# Changing a nanobody against a Microgenomates nucleotidase

The target is a nucleotidase from the Microgenomates group.

Target sequence: MKKPIKVGFDFDGVIAYNPARLVRAPISLFKRNILGVKKLSFFYPKTSVEKLMWKLVHNSSVFPGTGIELFKKMVTEEKIEAHLITARYGYLDTHLNNWLKKHRLENYFTSIHMNRENKQPHLFKEETIGKLNLNYFVEDNWDIVEYLSEKAKKRKSEKEKTRIFWIYNVIDTWFTPYENKFPNVGKAVEKIMKEEKLK

Starting nanobody, numbered sequentially rather than by an antibody scheme: DVQLQESGGGSVQAGGSLTLSCTASGLTSDIFIGGWYRQAPGKERELIATINSSGVAIYKDSVQGRFIITRDNTGDNTKSTVTLQMNRLKPEDTAVYYCNTRELYAGGPTWGQGTRVTVSS

In silico complex, binder last:
Amino acid sequence: MKKPIKVGFDFDGVIAYNPARLVRAPISLFKRNILGVKKLSFFYPKTSVEKLMWKLVHNSSVFPGTGIELFKKMVTEEKIEAHLITARYGYLDTHLNNWLKKHRLENYFTSIHMNRENKQPHLFKEETIGKLNLNYFVEDNWDIVEYLSEKAKKRKSEKEKTRIFWIYNVIDTWFTPYENKFPNVGKAVEKIMKEEKLK
Amino acid sequence: DVQLQESGGGSVQAGGSLTLSCTASGLTSDIFIGGWYRQAPGKERELIATINSSGVAIYKDSVQGRFIITRDNTGDNTKSTVTLQMNRLKPEDTAVYYCNTRELYAGGPTWGQGTRVTVSS
Repeated sequence: MKKPIKVGFDFDGVIAYNPARLVRAPISLFKRNILGVKKLSFFYPKTSVEKLMWKLVHNSSVFPGTGIELFKKMVTEEKIEAHLITARYGYLDTHLNNWLKKHRLENYFTSIHMNRENKQPHLFKEETIGKLNLNYFVEDNWDIVEYLSEKAKKRKSEKEKTRIFWIYNVIDTWFTPYENKFPNVGKAVEKIMKEEKLK
Repeated sequence: DVQLQESGGGSVQAGGSLTLSCTASGLTSDIFIGGWYRQAPGKERELIATINSSGVAIYKDSVQGRFIITRDNTGDNTKSTVTLQMNRLKPEDTAVYYCNTRELYAGGPTWGQGTRVTVSS
């Protein structure tokens, strides 16, 4: 009996379209290429005003990512087991829940993991990937993909090797070579199907 | 810890109906998915239907239109009952039926012990 393939999905930019990516790419390139900053540093809102502004940015995710119907099919056929892993802070759970209900996606996830302890997003995601023993993780933020893929290269356990898939935008992909990059979640799921010989 | 209590199985002639019930207690979140799965002898377990906290249901094609999954919406967020009404039963519906509850933010799914359903021709 073949078990479903365990796949983690980021929410913003993977399950949902995220226009904030247009702002993040230029800022990340500026930090790397002009300031020489290589240290991962992620904004965390602390004040009520900052939380409101961050909420507005994340609410710009209006519709499901391209290829979501293939994702739904693979879950319904029990070919994949889907886990949602988002660095959204816990105070945003009502917005996430409402979005998933609006788009009828709630039934397709086995679990949802949010960054409730204010950890750095890359550390939170690394920890959660390990706890879930994921076969794949799909992410849109290149800095997180780079971090996670470097950590995966150091693992020698056959059962702990998680394949890190990147959902790129046009700007990011011009400057960043990576083998497992895809324009949308549907293409990433297609690759999982091919690698795992799913029909 | 979530505990599940299943009821309603048994034997029925083809064309008949049965109602399965699954009561979850000890729920810690109002965001959960109720579900029913089945496993025929020598076959893989398969998903039948799921229902979310708002009553939105998803069905496997083989049971669409014959099976109806519902849930109660009564007040106590620590307890919920999910019901599977099975109509126009066929011999190929013979299986052990398992209820399942997933608290999406609280960890992995909880499974019932299984309820035998036999459909005779």

Every structure and every effect on binding described here is a computational prediction, not a measurement.

1. The first design changes the nanobody's CDR3 with L104F. The original leucine rests against target I112, and the two residues share a backbone hydrogen bond. Predicted binding is far weaker, and no reliable bound structure emerges. The rigid phenyl ring may be too bulky for a spot where the two backbones come so close. The starting sequence remains the current lead.

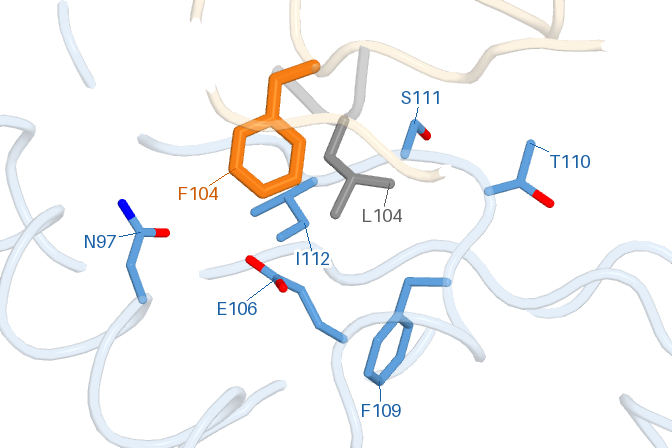
L104F laid onto the earlier design's pose, with the old side chain in gray, the new one in orange, and target residues including E106, F109 and I112 in blue. These views use one predicted model apiece and draw its polar contacts as dashes; the text counts only contacts that most of the models share.

2. I33V shortens a CDR1 side chain that lies against target E106 and N107. This design ranks better and becomes the current lead. Valine keeps the N107 contact and gives up E106, while binder N52 now also presses against N107. Removing one carbon probably lets the neighboring loop settle closer to that asparagine.

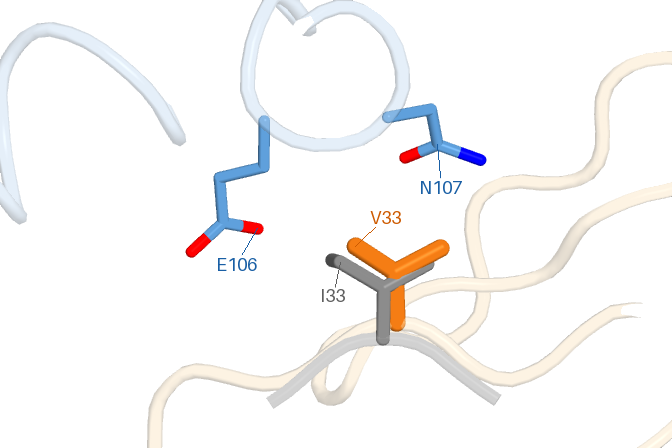
I33V beside target E106 and N107.

3. S54D puts a negative charge in CDR2, where the serine only grazes target K101 and E106. Predicted binding is about the same, so the change is not kept. The aspartate forms a salt bridge with K101, and binder S53 gains a hydrogen bond to the same lysine. Framework contacts also appear, but binder I31 leaves target N97 and binder N52 leaves target N107. The gains and losses plausibly cancel.

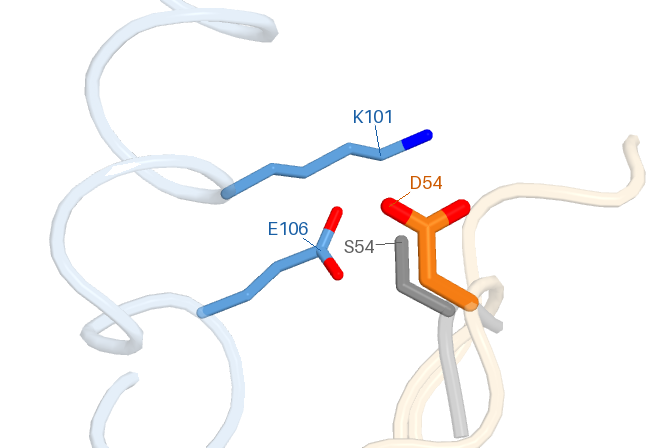
S54D with target K101 and E106.

4. S53G removes the side chain of the adjacent serine, which has only a faint contact with target E106. The design ranks far worse and cannot be placed on the target with confidence. So small a contact does not explain the loss, although glycine's flexibility may unsettle CDR2.

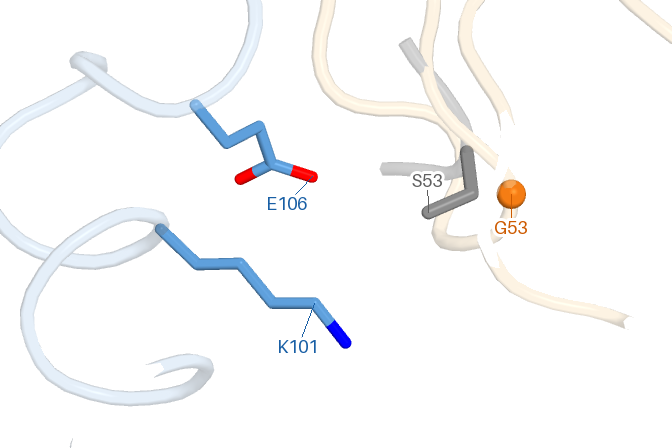
S53G near target K101 and E106.

5. Y105F takes the hydroxyl off a CDR3 tyrosine that hydrogen-bonds to target N97 and lies against N97, I112 and M114. The change is computed to be unfavorable. Phenylalanine keeps that packing and also reaches target D93 and L96, but it cannot make the hydrogen bond. The extra contacts, here and elsewhere, apparently do not make up for the hydroxyl.

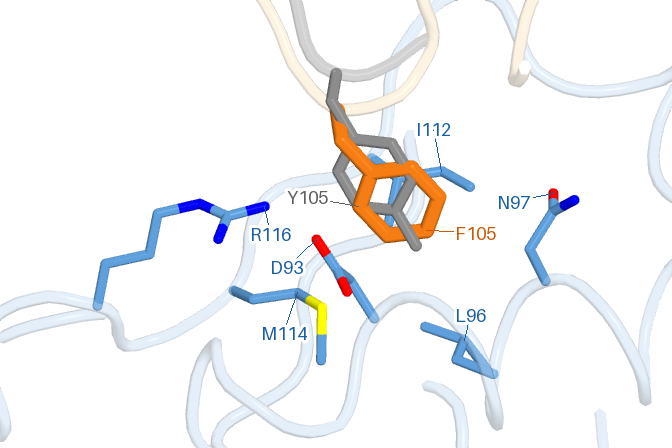
Y105F among target D93, L96, N97, I112 and M114.

6. L104Y replaces the CDR3 leucine, which in the current lead touches target E106 and I112 and pairs with the I112 backbone. The design is predicted to bind far worse, with no dependable placement on the target. Tyrosine and phenylalanine fare alike, suggesting that the site has no room for such a ring, with or without a hydroxyl.

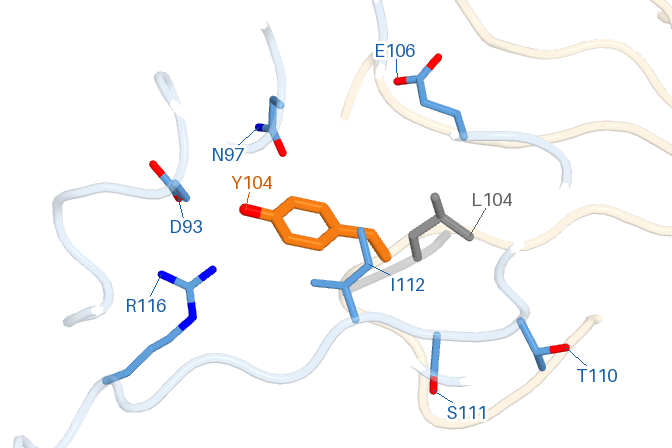
L104Y superimposed on the earlier design's pose, near target N97, E106, T110 and I112.

7. N52K substitutes lysine for a CDR2 asparagine that touches and hydrogen-bonds to both target E106 and N107. Predicted binding is much weaker, and the bound arrangement becomes uncertain. A positive charge near a glutamate can look attractive, but asparagine's short amide both donates and accepts hydrogen bonds. Lysine's side chain only donates, and it probably overshoots these partners.

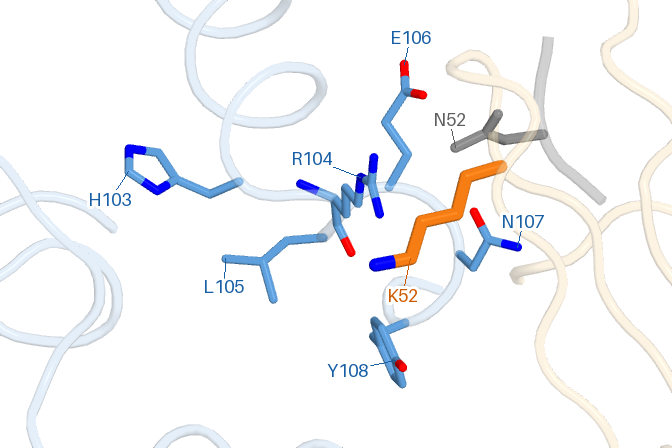
N52K laid onto the earlier design's pose, with target R104, E106, N107 and Y108.

8. I31M exchanges a branched CDR1 side chain, in contact with target N97, for a longer, unbranched one. Predicted binding is stronger, and the current lead now carries I31M and I33V. Methionine spans both N97 and E106 on the target. Binder D30 gains a salt bridge to target K101, binder L104 meets target F109, and binder S53 takes over from N52 in hydrogen-bonding to E106. Methionine's reach and flexibility likely help CDR1 fit this helical surface.

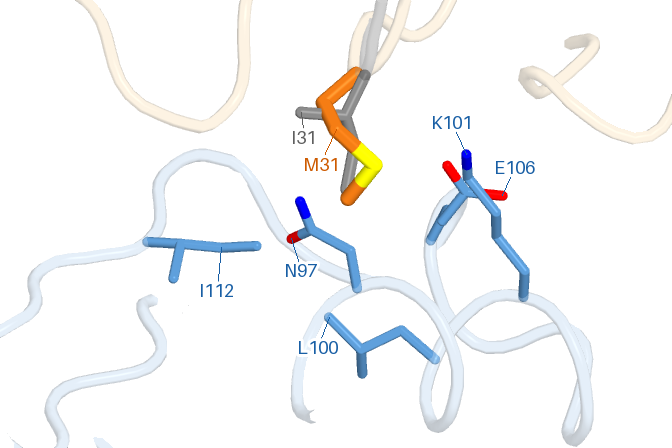
I31M with target N97, L100, K101, E106 and I112.

9. I58T places a smaller, polar residue in CDR2, where isoleucine sits against target N107 and Y108. This design ranks far worse and yields no trustworthy complex. Threonine keeps the branched shape but offers less nonpolar surface, which this patch probably needs.

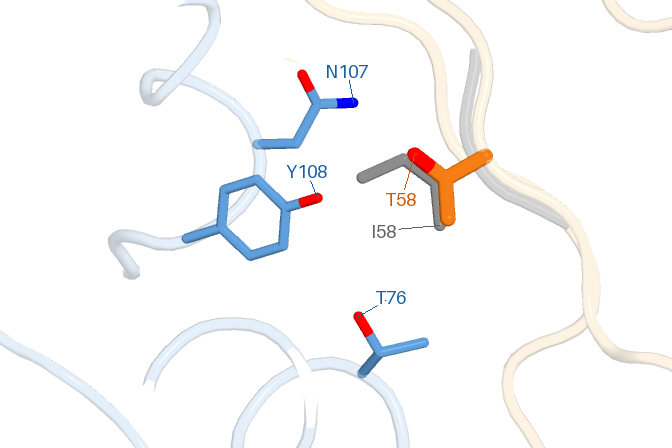
I58T overlaid on the earlier design's pose, beside target T76, N107 and Y108.

10. R102K alters a CDR3 arginine that hydrogen-bonds to the backbone of target N107 and F109 and leans on T110. The ranking is essentially unchanged, and the current lead keeps arginine. Lysine retains the T110 contact without those hydrogen bonds. Binder S53 gains a backbone hydrogen bond to target E106, while binder D30 loses its salt bridge. A long, positive side chain may matter more here than arginine's particular bonds.

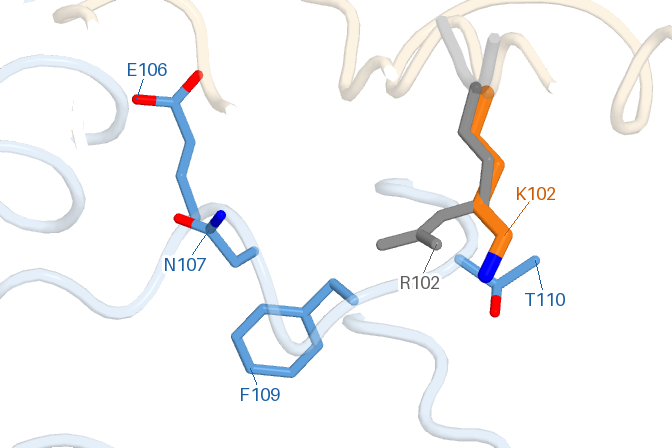
R102K with target N107, F109 and T110.

11. S54D is now made in a background that includes I31M, with the serine still just brushing target K101 and E106. This time the design is predicted to bind worse. The aspartate touches K101 without forming a salt bridge, and the bridge from binder D30 to K101 disappears. The two acids may compete for one lysine, a cost that would not arise in design 3, whose parent lacks the D30 bridge.

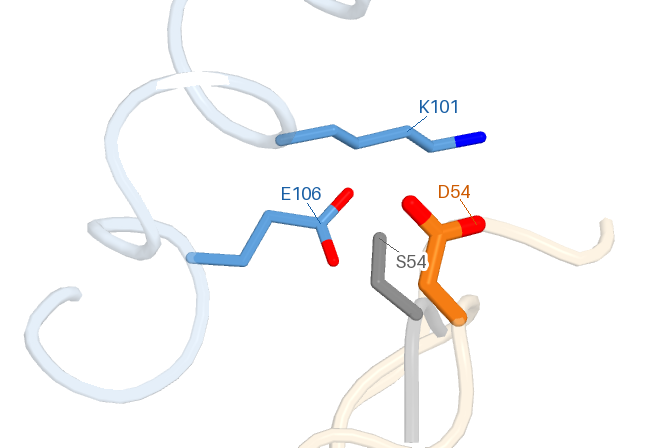
S54D beside target K101 and E106.

12. G34M adds a sizable side chain at a CDR1 glycine that has no persistent contact with the target. The change is computed to be favorable and joins I31M and I33V in the current lead. Methionine makes no lasting target contact either, so the effect seems indirect. Binder D30 and S53 gain hydrogen bonds to target K101, and binder N52 regains its bond to target E106 as S53 releases it. Binder E44 loses a hydrogen bond to target M1, and binder L104 leaves target F109. The methionine may support the loops from within the nanobody.

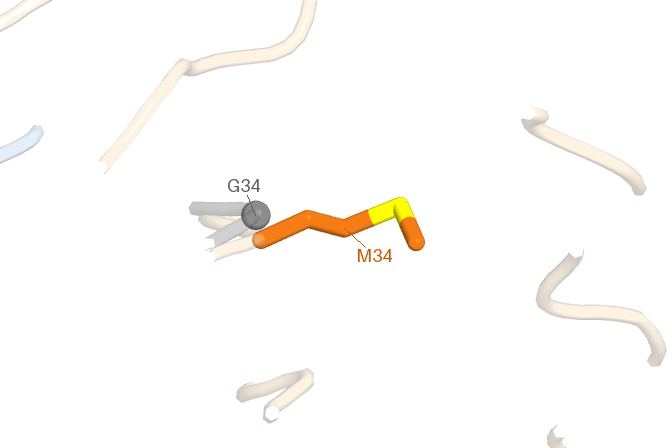
G34M, with no target residue near enough to be drawn.

13. I58F brings an aromatic ring to the CDR2 position that touches target N107 and Y108. Predicted binding is weaker. Phenylalanine keeps N107 but trades Y108 for target T76. Together with I58T, this suggests that the site needs isoleucine's shape as well as its nonpolar character.

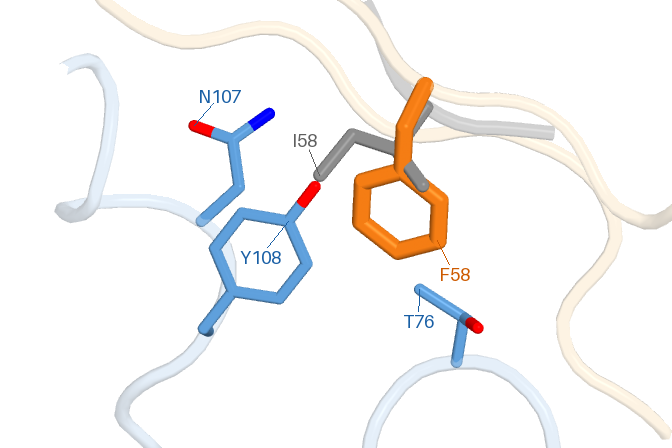
I58F with target T76, N107 and Y108.

14. A57G removes a CDR2 methyl group from a residue in only glancing contact with target N107. The design ranks about level with the current lead and is not carried forward. Glycine has no consistent target contact, binder N52 lets go of N107, and the D30 salt bridge is lost. The contacts do not explain why these losses cost so little.

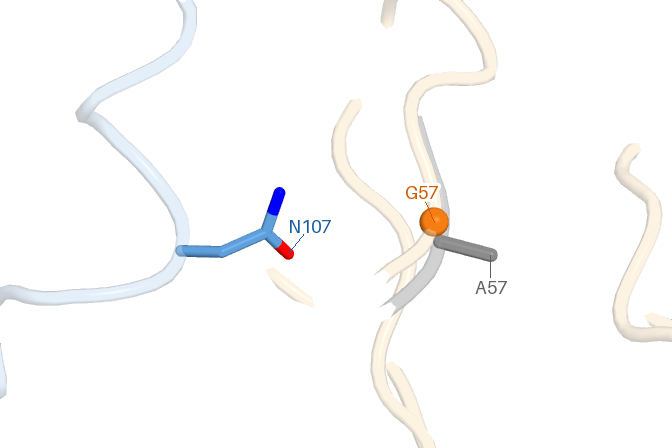
A57G near target N107.

15. Y105H puts a smaller, more polar ring in place of the tyrosine that bonds to target N97 and covers I112 and M114. The change is computed to be strongly unfavorable, leaving no convincing bound structure. Histidine may be too short to reproduce the hydrogen bond and too polar to replace the packing.

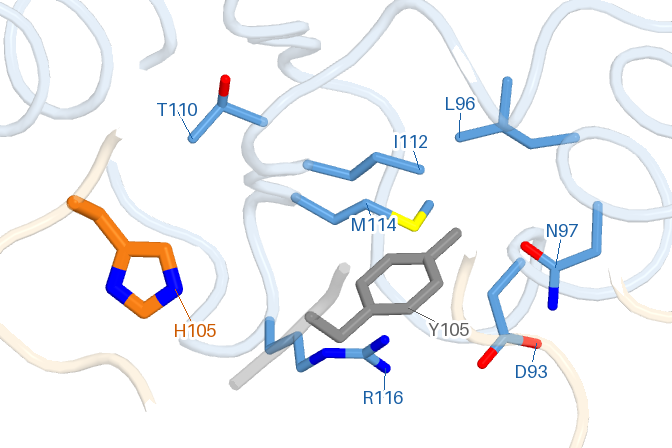
Y105H laid onto the earlier design's pose, among target N97, I112, M114 and R116.

16. R102G removes the side chain that reaches the backbone of target N107 and F109 and rests on T110. The design is predicted to bind much worse, and its position on the target is unresolved. Since lysine is tolerated, the likely cause is the loss of length or charge, perhaps compounded by a looser CDR3.

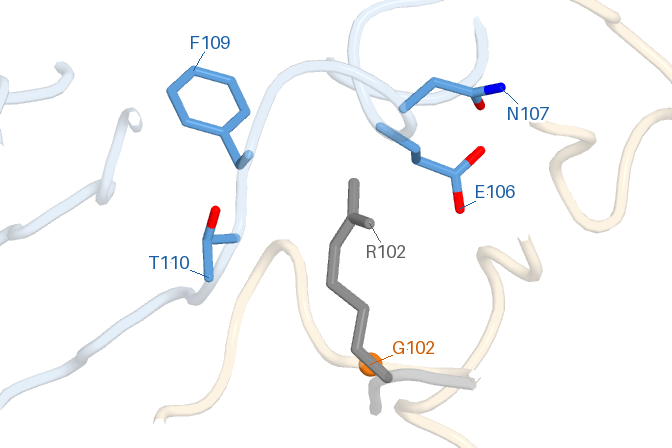
R102G superimposed on the earlier design's pose, with target N107, F109 and T110.

17. Y105D swaps in a short acid for the tyrosine that engages target N97, I112 and M114. This design ranks worse, so the current lead stands. Aspartate gives up all those contacts and forms a salt bridge with target R116, while binder V33 loses touch with target N107. The bridge may partly offset the missing ring, which would explain why the loss is milder than with histidine.

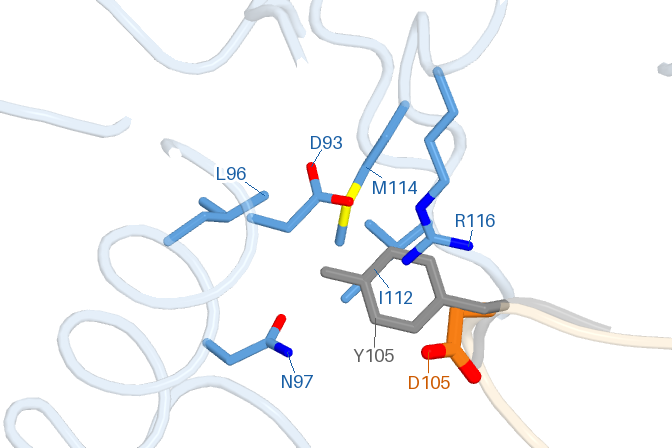
Y105D with target N97, I112, M114 and R116.

The best design overall is design 12, which combines I31M, I33V and G34M. It ranks far better than the starting nanobody, and its interface is predicted with confidence.

Final sequence: DVQLQESGGGSVQAGGSLTLSCTASGLTSDMFVMGWYRQAPGKERELIATINSSGVAIYKDSVQGRFIITRDNTGDNTKSTVTLQMNRLKPEDTAVYYCNTRELYAGGPTWGQGTRVTVSS

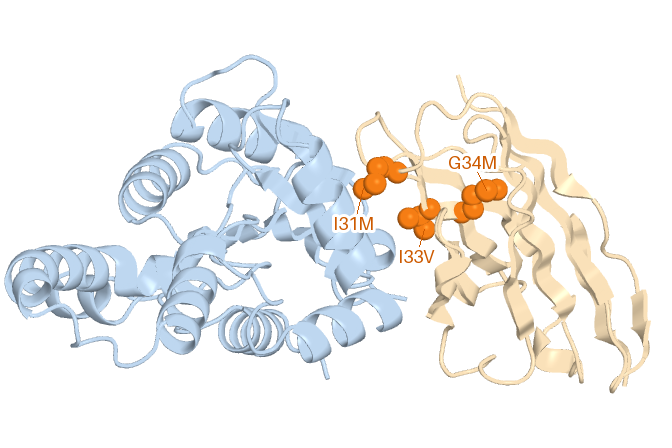
The whole final complex, with the target in pale blue, the binder in pale orange and the side chains that differ from the start as orange spheres.

The predictions favor a binder that fits closely around target E106 and N107, engages N97 and K101 on the nearby helix, and pairs with the strand at I112. In the binder's CDR3, that means a long, positive residue at 102, leucine at 104, and tyrosine at 105 for both packing and a hydrogen bond. In CDR2, they favor a short amide at 52, serine at 53 and 54, and the branched, nonpolar isoleucine at 58. In CDR1, they favor flexible methionine at 31, compact valine at 33 and methionine away from the interface at 34, with binder D30 paired to target K101.

The changes computed to be unfavorable are aromatic rings at 104 or 58, threonine at 58, lysine at 52, glycine at 53 or 102, and every tested replacement of Y105. An acid at 54 is also best avoided once D30 holds target K101. A new salt bridge or extra packing does not by itself strengthen predicted binding, so each gain needs weighing against the contacts it displaces.